The target was a DUF1772-domain-containing protein from Morchella, possibly a single domain of it.

Target sequence: MASENALSYAKAIGIFTAGIAAGTNFSTSFLVMPAILHPRTTPPKDLHAQWKHLYDHGKFTLPPLSIVAGAAFSYVAYHDESLRVPYGIAAVSTLGIVPFTLVGMKANLGALLEQRVWGDVDKGRLRELLRRWSGLNWYRAIMLMVGFGTALVN

Starting antibody Fv, with heavy (HC) and light (LC) chains each numbered sequentially: VH: EVQLVESGGGLVQPGGSLRLSCAASGFTISDFSIHWVRQAPGKGLEWVARIHLNLKVRRYADSVKGRFTISADTSKNTAYLQMNSLRAEDTAVYYCARFYGYSFLIPSDEDYWGQGTLVTVSS VL: DIQMTQSPSSLSASVGDRVTITCRASQDISYDDKNYLAWYQQKPGKAPKLLIYWADKLQSGVPSRFSGSGSGTDFTLTISSLQPEDFATYYCQQYYGPYDTFGQGTKVEIK

Computed backbone of the complex, before any changes:
Amino acid sequence: MASENALSYAKAIGIFTAGIAAGTNFSTSFLVMPAILHPRTTPPKDLHAQWKHLYDHGKFTLPPLSIVAGAAFSYVAYHDESLRVPYGIAAVSTLGIVPFTLVGMKANLGALLEQRVWGDVDKGRLRELLRRWSGLNWYRAIMLMVGFGTALVN
Amino acid sequence: EVQLVESGGGLVQPGGSLRLSCAASGFTISDFSIHWVRQAPGKGLEWVARIHLNLKVRRYADSVKGRFTISADTSKNTAYLQMNSLRAEDTAVYYCARFYGYSFLIPSDEDYWGQGTLVTVSS
Amino acid sequence: DIQMTQSPSSLSASVGDRVTITCRASQDISYDDKNYLAWYQQKPGKAPKLLIYWADKLQSGVPSRFSGSGSGTDFTLTISSLQPEDFATYYCQQYYGPYDTFGQGTKVEIK
């Protein structure tokens, strides 16, 4: 059986990392993407480069945070029967962003990661791809917020 | 594994038509740019056309614009090059290729080329 | 269109020699700290093979004697110690613009 201290640390680590992941993802779609897209005169190369920079930093930071949070929530769900359901929900919701990204965002990310998309499509189409990405990212943000919130209140 | 296999080459008279096929396996053709590159006997590489279905991009070299049409069929995972109004200078080995590029979920990229199919335009 | 000019058109060298091939683009092909240039090797009767991408990144499985350098408009492929299997024609390619273009090629012959 896990110690009381181990369960307390797992909850704290899971909630803390999930909160960072949820807040970062929420801010990406709510604040950052609208700010990038607001100026209508941004050259396509620069528009894409701003998104690519955000994407590259996000892909190196958010999966590790989500894995840590998901593992911590899973540990609590496995070792504490009274919290099994809420922390199981939290783990599934947090880790679920991985299959959502791999399947649900595949076509959009494939297009946006094409090496010269900023030159291959017109500015209107590029902006549509970016708005679509932001919309799909809202789903990931909601999943992380569910994971964080469920763990926090229990 | 990724493979590209060309077919449809042959002998054709000037003014004739020919359709080349590029059957892809190991990846979904609509997710990548597919290129046609040709090489006349004893000459260098000349880029001919490119398609990216998901981006709705079709591009042609000036030497073939208006005569060649690139297309793809996702149900067969195959790209096509329809060549009309063929000229003697179109005689070449035609390669289909997927060039190096970042791809979703692939941390390092390689180029992939078919073996080529010979098109000869001669009386 | 972006024209790619290679030089020399051919060269002869001995095994062990350092070989340098240059490629010049008619305009700057860099953006966001990346140079949109690749180097290909082609042996007779075979399809081209990628050696270098982003001007200086060595493709997996390519011997370390190959290296690329340069930026903007001027690029160089270097073979530090020529081997018998390096007899081939080498092409540069730009993928910056909407239309791809290749250099004319450089034939490397072993003396």

All structures and binding outcomes described here are computational predictions, and none was measured in an assay.

The first variant, HC L105→F, was predicted to be neutral. In CDR-H3, the leucine had packed against target L102, and the larger ring kept that contact while also reaching target K106. The extra reach brought no clear benefit, so the starting sequence remained the working design.

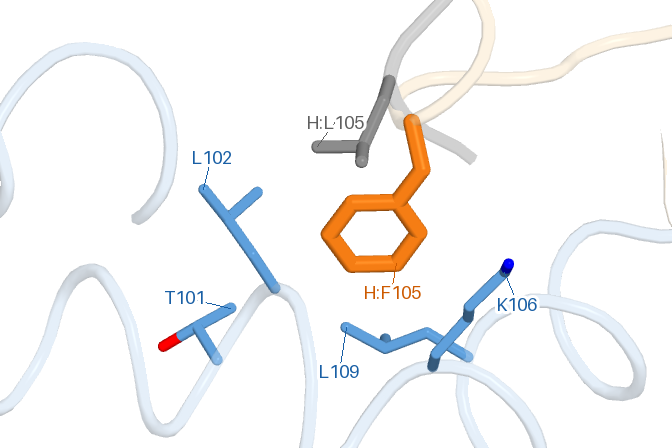
HC L105→F beside target T101, L102, K106 and L109, with the old side chain in gray, the new one in orange and target residues in blue. Only one of the repeated predictions is pictured each time, with dashes for its possible hydrogen bonds; the text follows the consensus of the predictions, so the two can differ.

HC R50→P was predicted to destabilize the complex severely and was dropped. This CDR-H2 arginine had formed a salt bridge with target D120 and lain against target R116 despite their like charges. With proline, no reliable binding arrangement emerged. Proline removes the charge and constrains the backbone, and either could have been responsible.

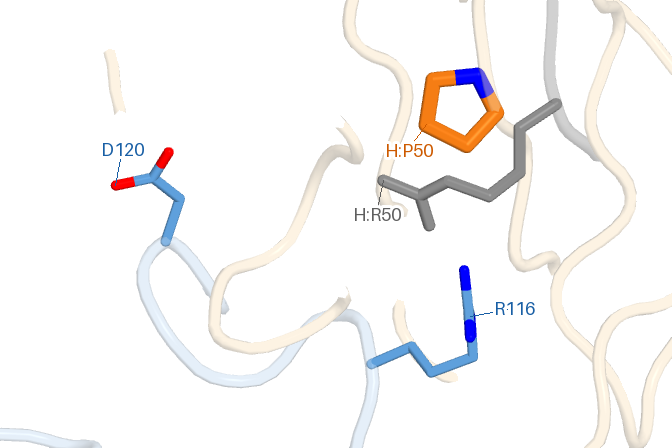
HC R50→P with target R116 and D120.

Together, HC N54→R, HC F104→W and HC D109→Y were predicted to be beneficial, and they entered the working design. HC F104 had rested on target T101, L102, L109 and L113, whereas the tryptophan lay against target L102 and K106. A broad indole suits both a leucine and the hydrocarbon stem of a lysine. HC 54 only grazed target R125 before and after, and HC 109 made no lasting contact either way. The contacts did not reveal which swap mattered.

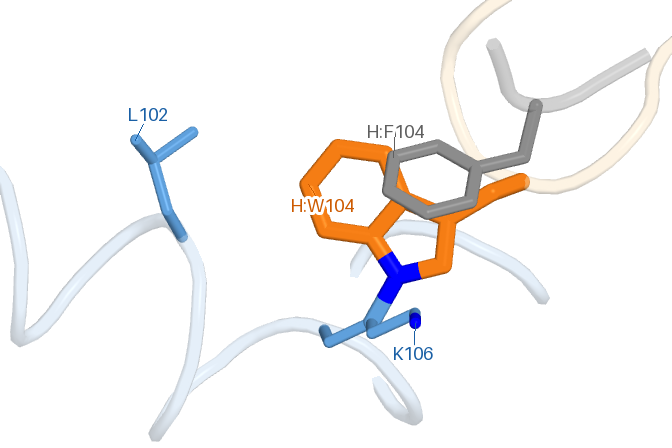
HC F104→W with target L102 and K106, the old binder overlaid on the new pose.

The next variant combined HC H52→N, HC Y100→T and HC L105→G and was predicted to stabilize the complex, so all three were carried forward. The asparagine kept the histidine's hydrogen bond to target E114 without packing against it. HC R54 now settled onto target G110, A111 and E114, perhaps because its smaller neighbor left room. HC 100 still only brushed target Q115, and HC 105, which had lost steady contact, now skimmed target K59 and L113. Meanwhile, HC W104 came off target L102 and LC W54 off target Q115. No single swap could be credited.

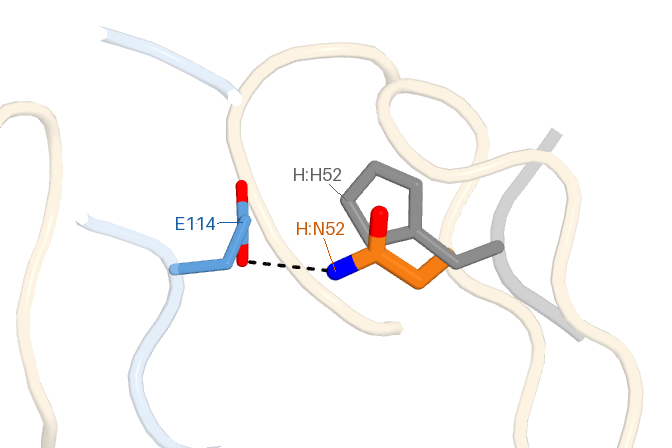
HC H52→N with target E114.

HC V57→T was predicted to be harmful and was not kept. Both side chains packed against target D120, while a distant backbone hydrogen bond from LC S30 to target K45 disappeared. Threonine is shaped like valine but trades a methyl for a hydroxyl, which may have been costly to bury without a new hydrogen bond.

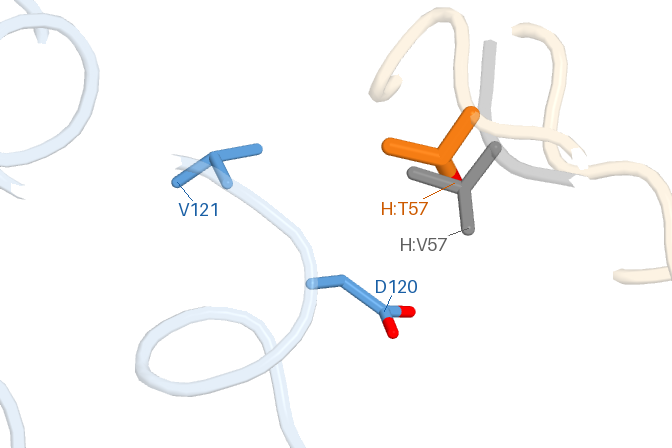
HC V57→T with target D120 and V121.

Combining HC R50→Y, HC G105→A and LC D100→E was predicted to be strongly deleterious, and the working design stood. HC R50 had paired with target D120 and LC D100 with target R116, while HC G105 had hardly touched the target. The variant could not be docked with confidence. Tyrosine cannot form a salt bridge, and glutamate holds its charge farther out than aspartate, so both pairings may have suffered.

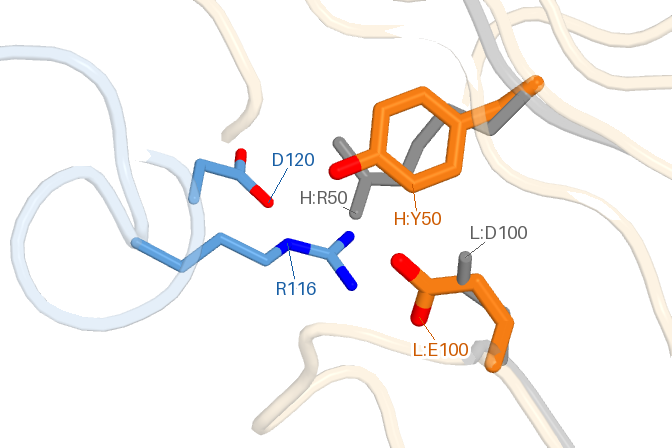
HC R50→Y and LC D100→E with target R116 and D120, the variant overlaid on the earlier pose.

HC R54→Q, HC T100→P and HC G105→L were jointly predicted to be very harmful and were set aside. The arginine had packed along target G110, A111 and E114, forming a salt bridge with the last. In a shifted pose, the glutamine instead hydrogen-bonded to target K106 and lay against K106 and A107. HC L105 also met target K106, and HC P100 lost the light touch on target Q115. New salt bridges joined HC D31 to target K106 and LC D32 to target K52, but HC R50 lost target D120 and HC N52 lost its bond to target E114. The new pairings apparently could not replace the old.

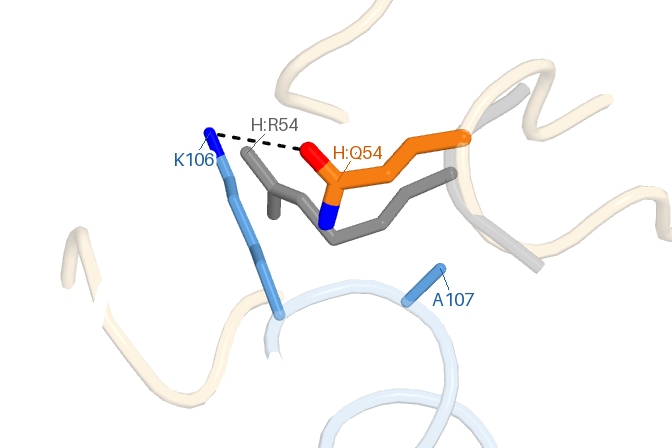
HC R54→Q with target K106 and A107, the old binder overlaid on the new pose.

A variant carrying HC G101→L, LC Y31→F and LC Y99→R was predicted to destabilize the complex greatly and was discarded. In CDR-L1, LC Y31 had packed on target K45, A49 and W118 and hydrogen-bonded to target H48 and the A49 backbone. Phenylalanine, lacking the hydroxyl, retained only the packing on K45 and A49. HC L101 pressed on target Q115, which glycine had merely grazed, and LC R99 came near the like-charged target R116. HC R54 and HC L55 also lost some contacts. The missing hydroxyl was a plausible cause, though it was not tested alone.

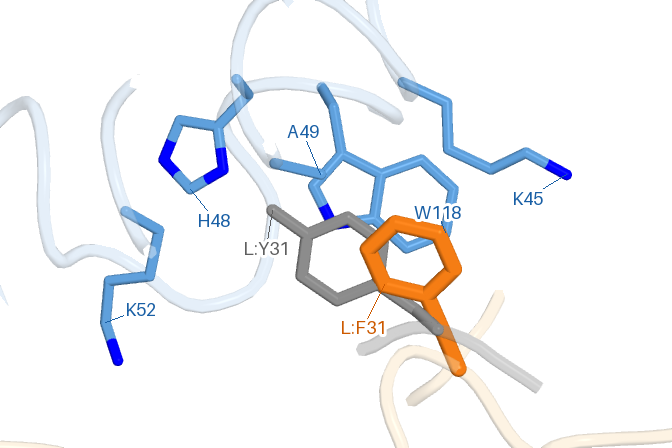
LC Y31→F with target K45, H48, A49, K52 and W118.

LC P98→G was predicted to be deleterious and was left behind. The proline had only skimmed target D120, and glycine made no steady contact. Elsewhere, HC L55 lost its packing on target V121, and LC S30 its backbone bond to target K45. Proline's rigidity may have held CDR-L3 in a useful shape, a job that requires little direct contact.

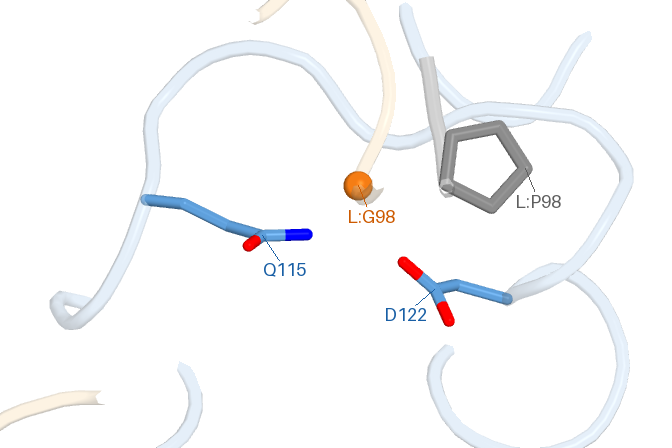
LC P98→G with target Q115 and D122, the old binder overlaid on the new pose.

On its own, HC G105→L was predicted to be helpful, and it joined the working design. Where glycine had brushed target K59 and L113, the restored leucine made hydrophobic contact with target L102. HC Y102 gained packing on target L113 and LC W54 returned to target Q115, although the LC S30 bond to target K45 was lost. This suggested that the earlier gain had come despite the glycine, and that the shifted variant had suffered from HC Q54, HC P100 or both.

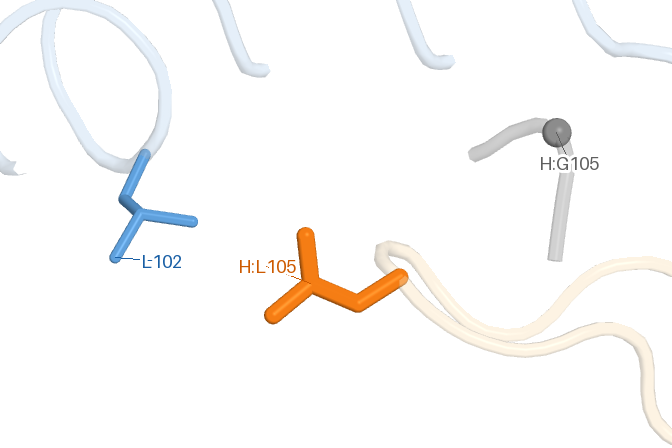
HC G105→L with target L102, the old binder overlaid on the new pose.

HC W104→D, LC Y31→D and LC D100→W were predicted to be highly deleterious as a set and were rejected. HC W104 had been covering target L102, K106 and L109, LC Y31 had engaged the K45–A49 stretch and W118 of the target, and LC D100 had paired with target R116. No dependable model of the complex resulted. Replacing two packed rings with small charged groups while removing a salt bridge probably disrupted several anchors at once.

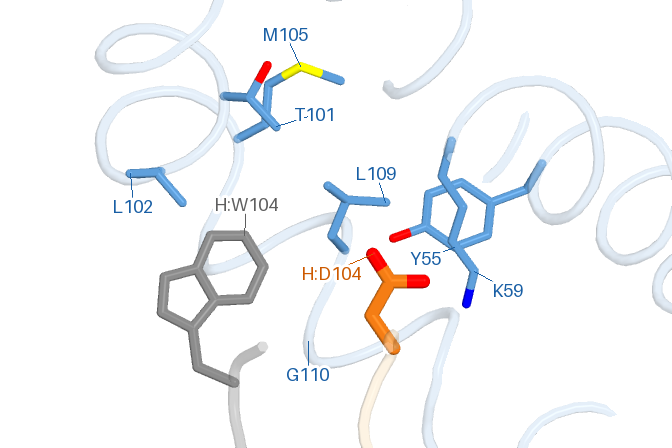
HC W104→D with target Y55, K59, T101, L102, M105, L109 and G110, the variant overlaid on the earlier pose.

For HC R54→G, HC T100→I and HC W104→Y, the prediction was a marked destabilization, leaving the working design unchanged. Glycine gave up the arginine's packing and its salt bridge to target E114, only grazing target A111 and R125. The tyrosine preserved the tryptophan's packing and added a hydrogen bond to the backbone of target T101, while the backbone of HC I100 bonded to target Q115. However, LC Y36 and LC Y95 lost hydrogen bonds to target Q115 and R116, respectively, and HC L55 came off target D120. Losing the arginine seemed the likeliest cause, though the swaps were not separated.

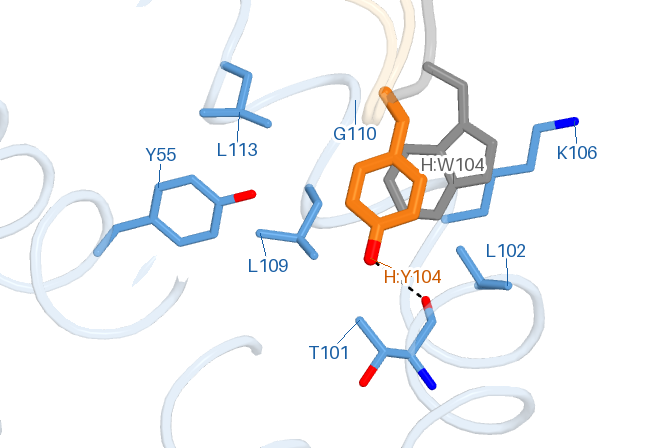
HC W104→Y with target Y55, T101, L102, K106, L109, G110 and L113.

The combination of HC H35→L, HC T100→S and LC Y31→T was predicted to be severely harmful and was not adopted. HC H35 and HC T100 had made only glancing contact with target R116 and Q115, respectively, and the variant had no convincing pose. Threonine has a hydroxyl but is probably too short to reproduce the tyrosine's bonds to target H48 and A49. The HC swaps might also have disturbed the support of the loops.

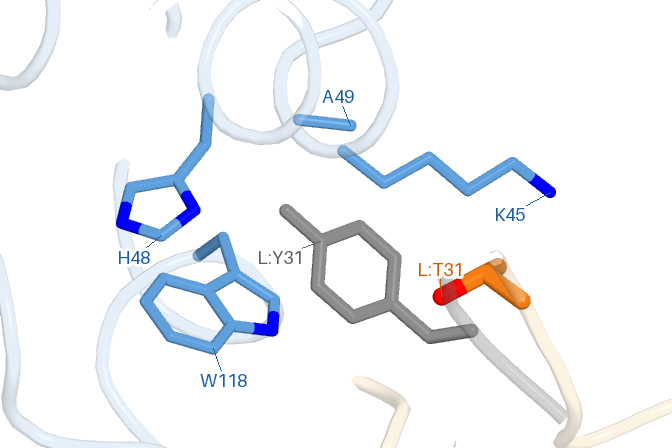
LC Y31→T with target K45, H48, A49 and W118.

HC Y102→F, LC Y95→I and LC Y96→S were predicted to destabilize the complex and were not retained. HC F102 still packed on target L113, and LC I95 kept the backbone hydrogen bond to target R116. The clearest change was at LC 96, where tyrosine had bonded to target K45 and packed on target W118, while serine scarcely reached either. LC W54 also left target Q115, though LC S30 regained its bond to target K45. The lost aromatic reach at LC 96 was a reasonable suspect.

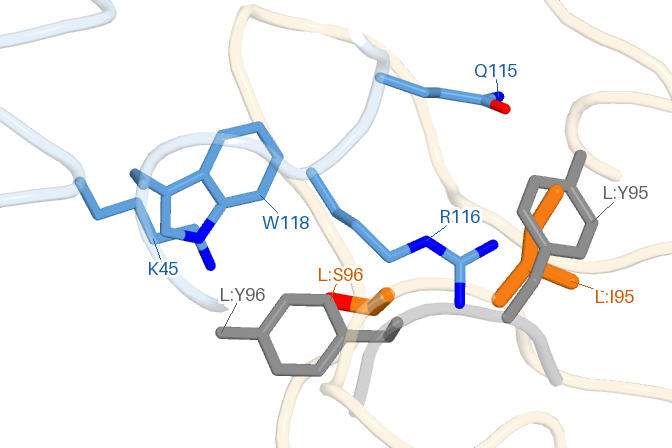
LC Y96→S and LC Y95→I with target K45, Q115, R116 and W118.

With HC D31→N, HC R59→G and HC W104→S, the complex was predicted to be far less stable, and the working design stayed. HC D31 no longer had a steady contact to lose. HC R59, however, had hydrogen-bonded to the backbone of target D120, and HC W104 had covered target L102, K106 and L109. Glycine and serine are presumably too small for those jobs, which may explain why no trustworthy pose was found.

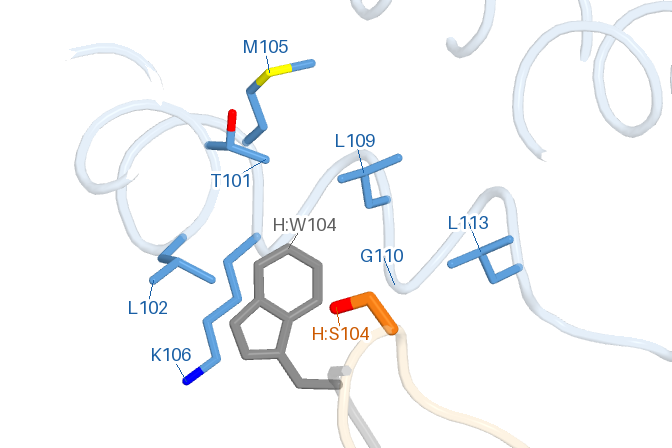
HC W104→S with target T101, L102, M105, K106, L109, G110 and L113.

HC R50→S, LC S30→Y and LC Y31→R were predicted to be strongly harmful and were also dropped. Here too, the binder could not be placed reliably. The swaps removed the arginine that paired with target D120 and the tyrosine that bonded to target H48 and A49, and added bulk where LC S30 had just brushed target K45. An arginine at LC 31 might also have been repelled by that lysine.

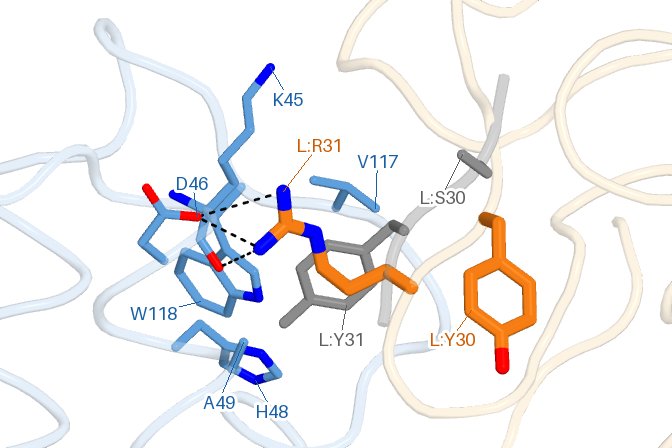
LC Y31→R and LC S30→Y with target K45, D46, H48, A49, V117 and W118.

The best design overall was the one reached by restoring HC L105. It differed from the start by HC H52→N, HC N54→R, HC Y100→T, HC F104→W and HC D109→Y. It was predicted to bind far better than the starting antibody, with moderate confidence in the modelled interface.

Final sequence: VH: EVQLVESGGGLVQPGGSLRLSCAASGFTISDFSIHWVRQAPGKGLEWVARINLRLKVRRYADSVKGRFTISADTSKNTAYLQMNSLRAEDTAVYYCARFTGYSWLIPSYEDYWGQGTLVTVSS VL: DIQMTQSPSSLSASVGDRVTITCRASQDISYDDKNYLAWYQQKPGKAPKLLIYWADKLQSGVPSRFSGSGSGTDFTLTISSLQPEDFATYYCQQYYGPYDTFGQGTKVEIK

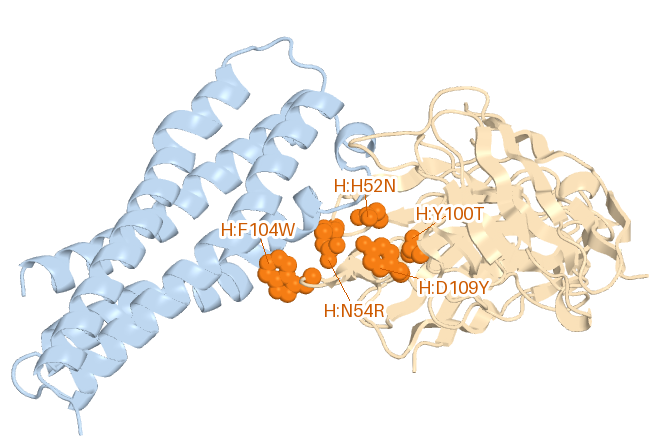
The whole final complex, with the target in pale blue, the binder in pale orange and side chains that differ from the start as orange spheres.

For this target, the predictions favored matched charges and hydrogen bonds along its E114–D120 stretch. HC R50 and HC R54 supplied positive charges for target D120 and E114, and LC D100 a negative one for target R116. HC N52 hydrogen-bonded to target E114 and HC R59 to the backbone of target D120, with nonpolar HC L55 and HC V57 packed alongside.

On one flank, the target's L102, K106, L109 and L113 suited large hydrophobic or aromatic side chains, supplied by HC W104, HC L105 and HC Y102. Phenylalanine was also tolerated at HC 105. On the other, target K45, H48, A49 and W118 suited tyrosines at LC 31 and LC 96, which offered both a ring and a hydroxyl.

Single swaps argued against proline at HC 50, threonine at HC 57, and glycine at LC 98 or HC 105. With less certainty, because the swaps came in groups, the predictions also disfavored disturbing the salt bridges, replacing those LC tyrosines, or putting a small polar residue at HC 104.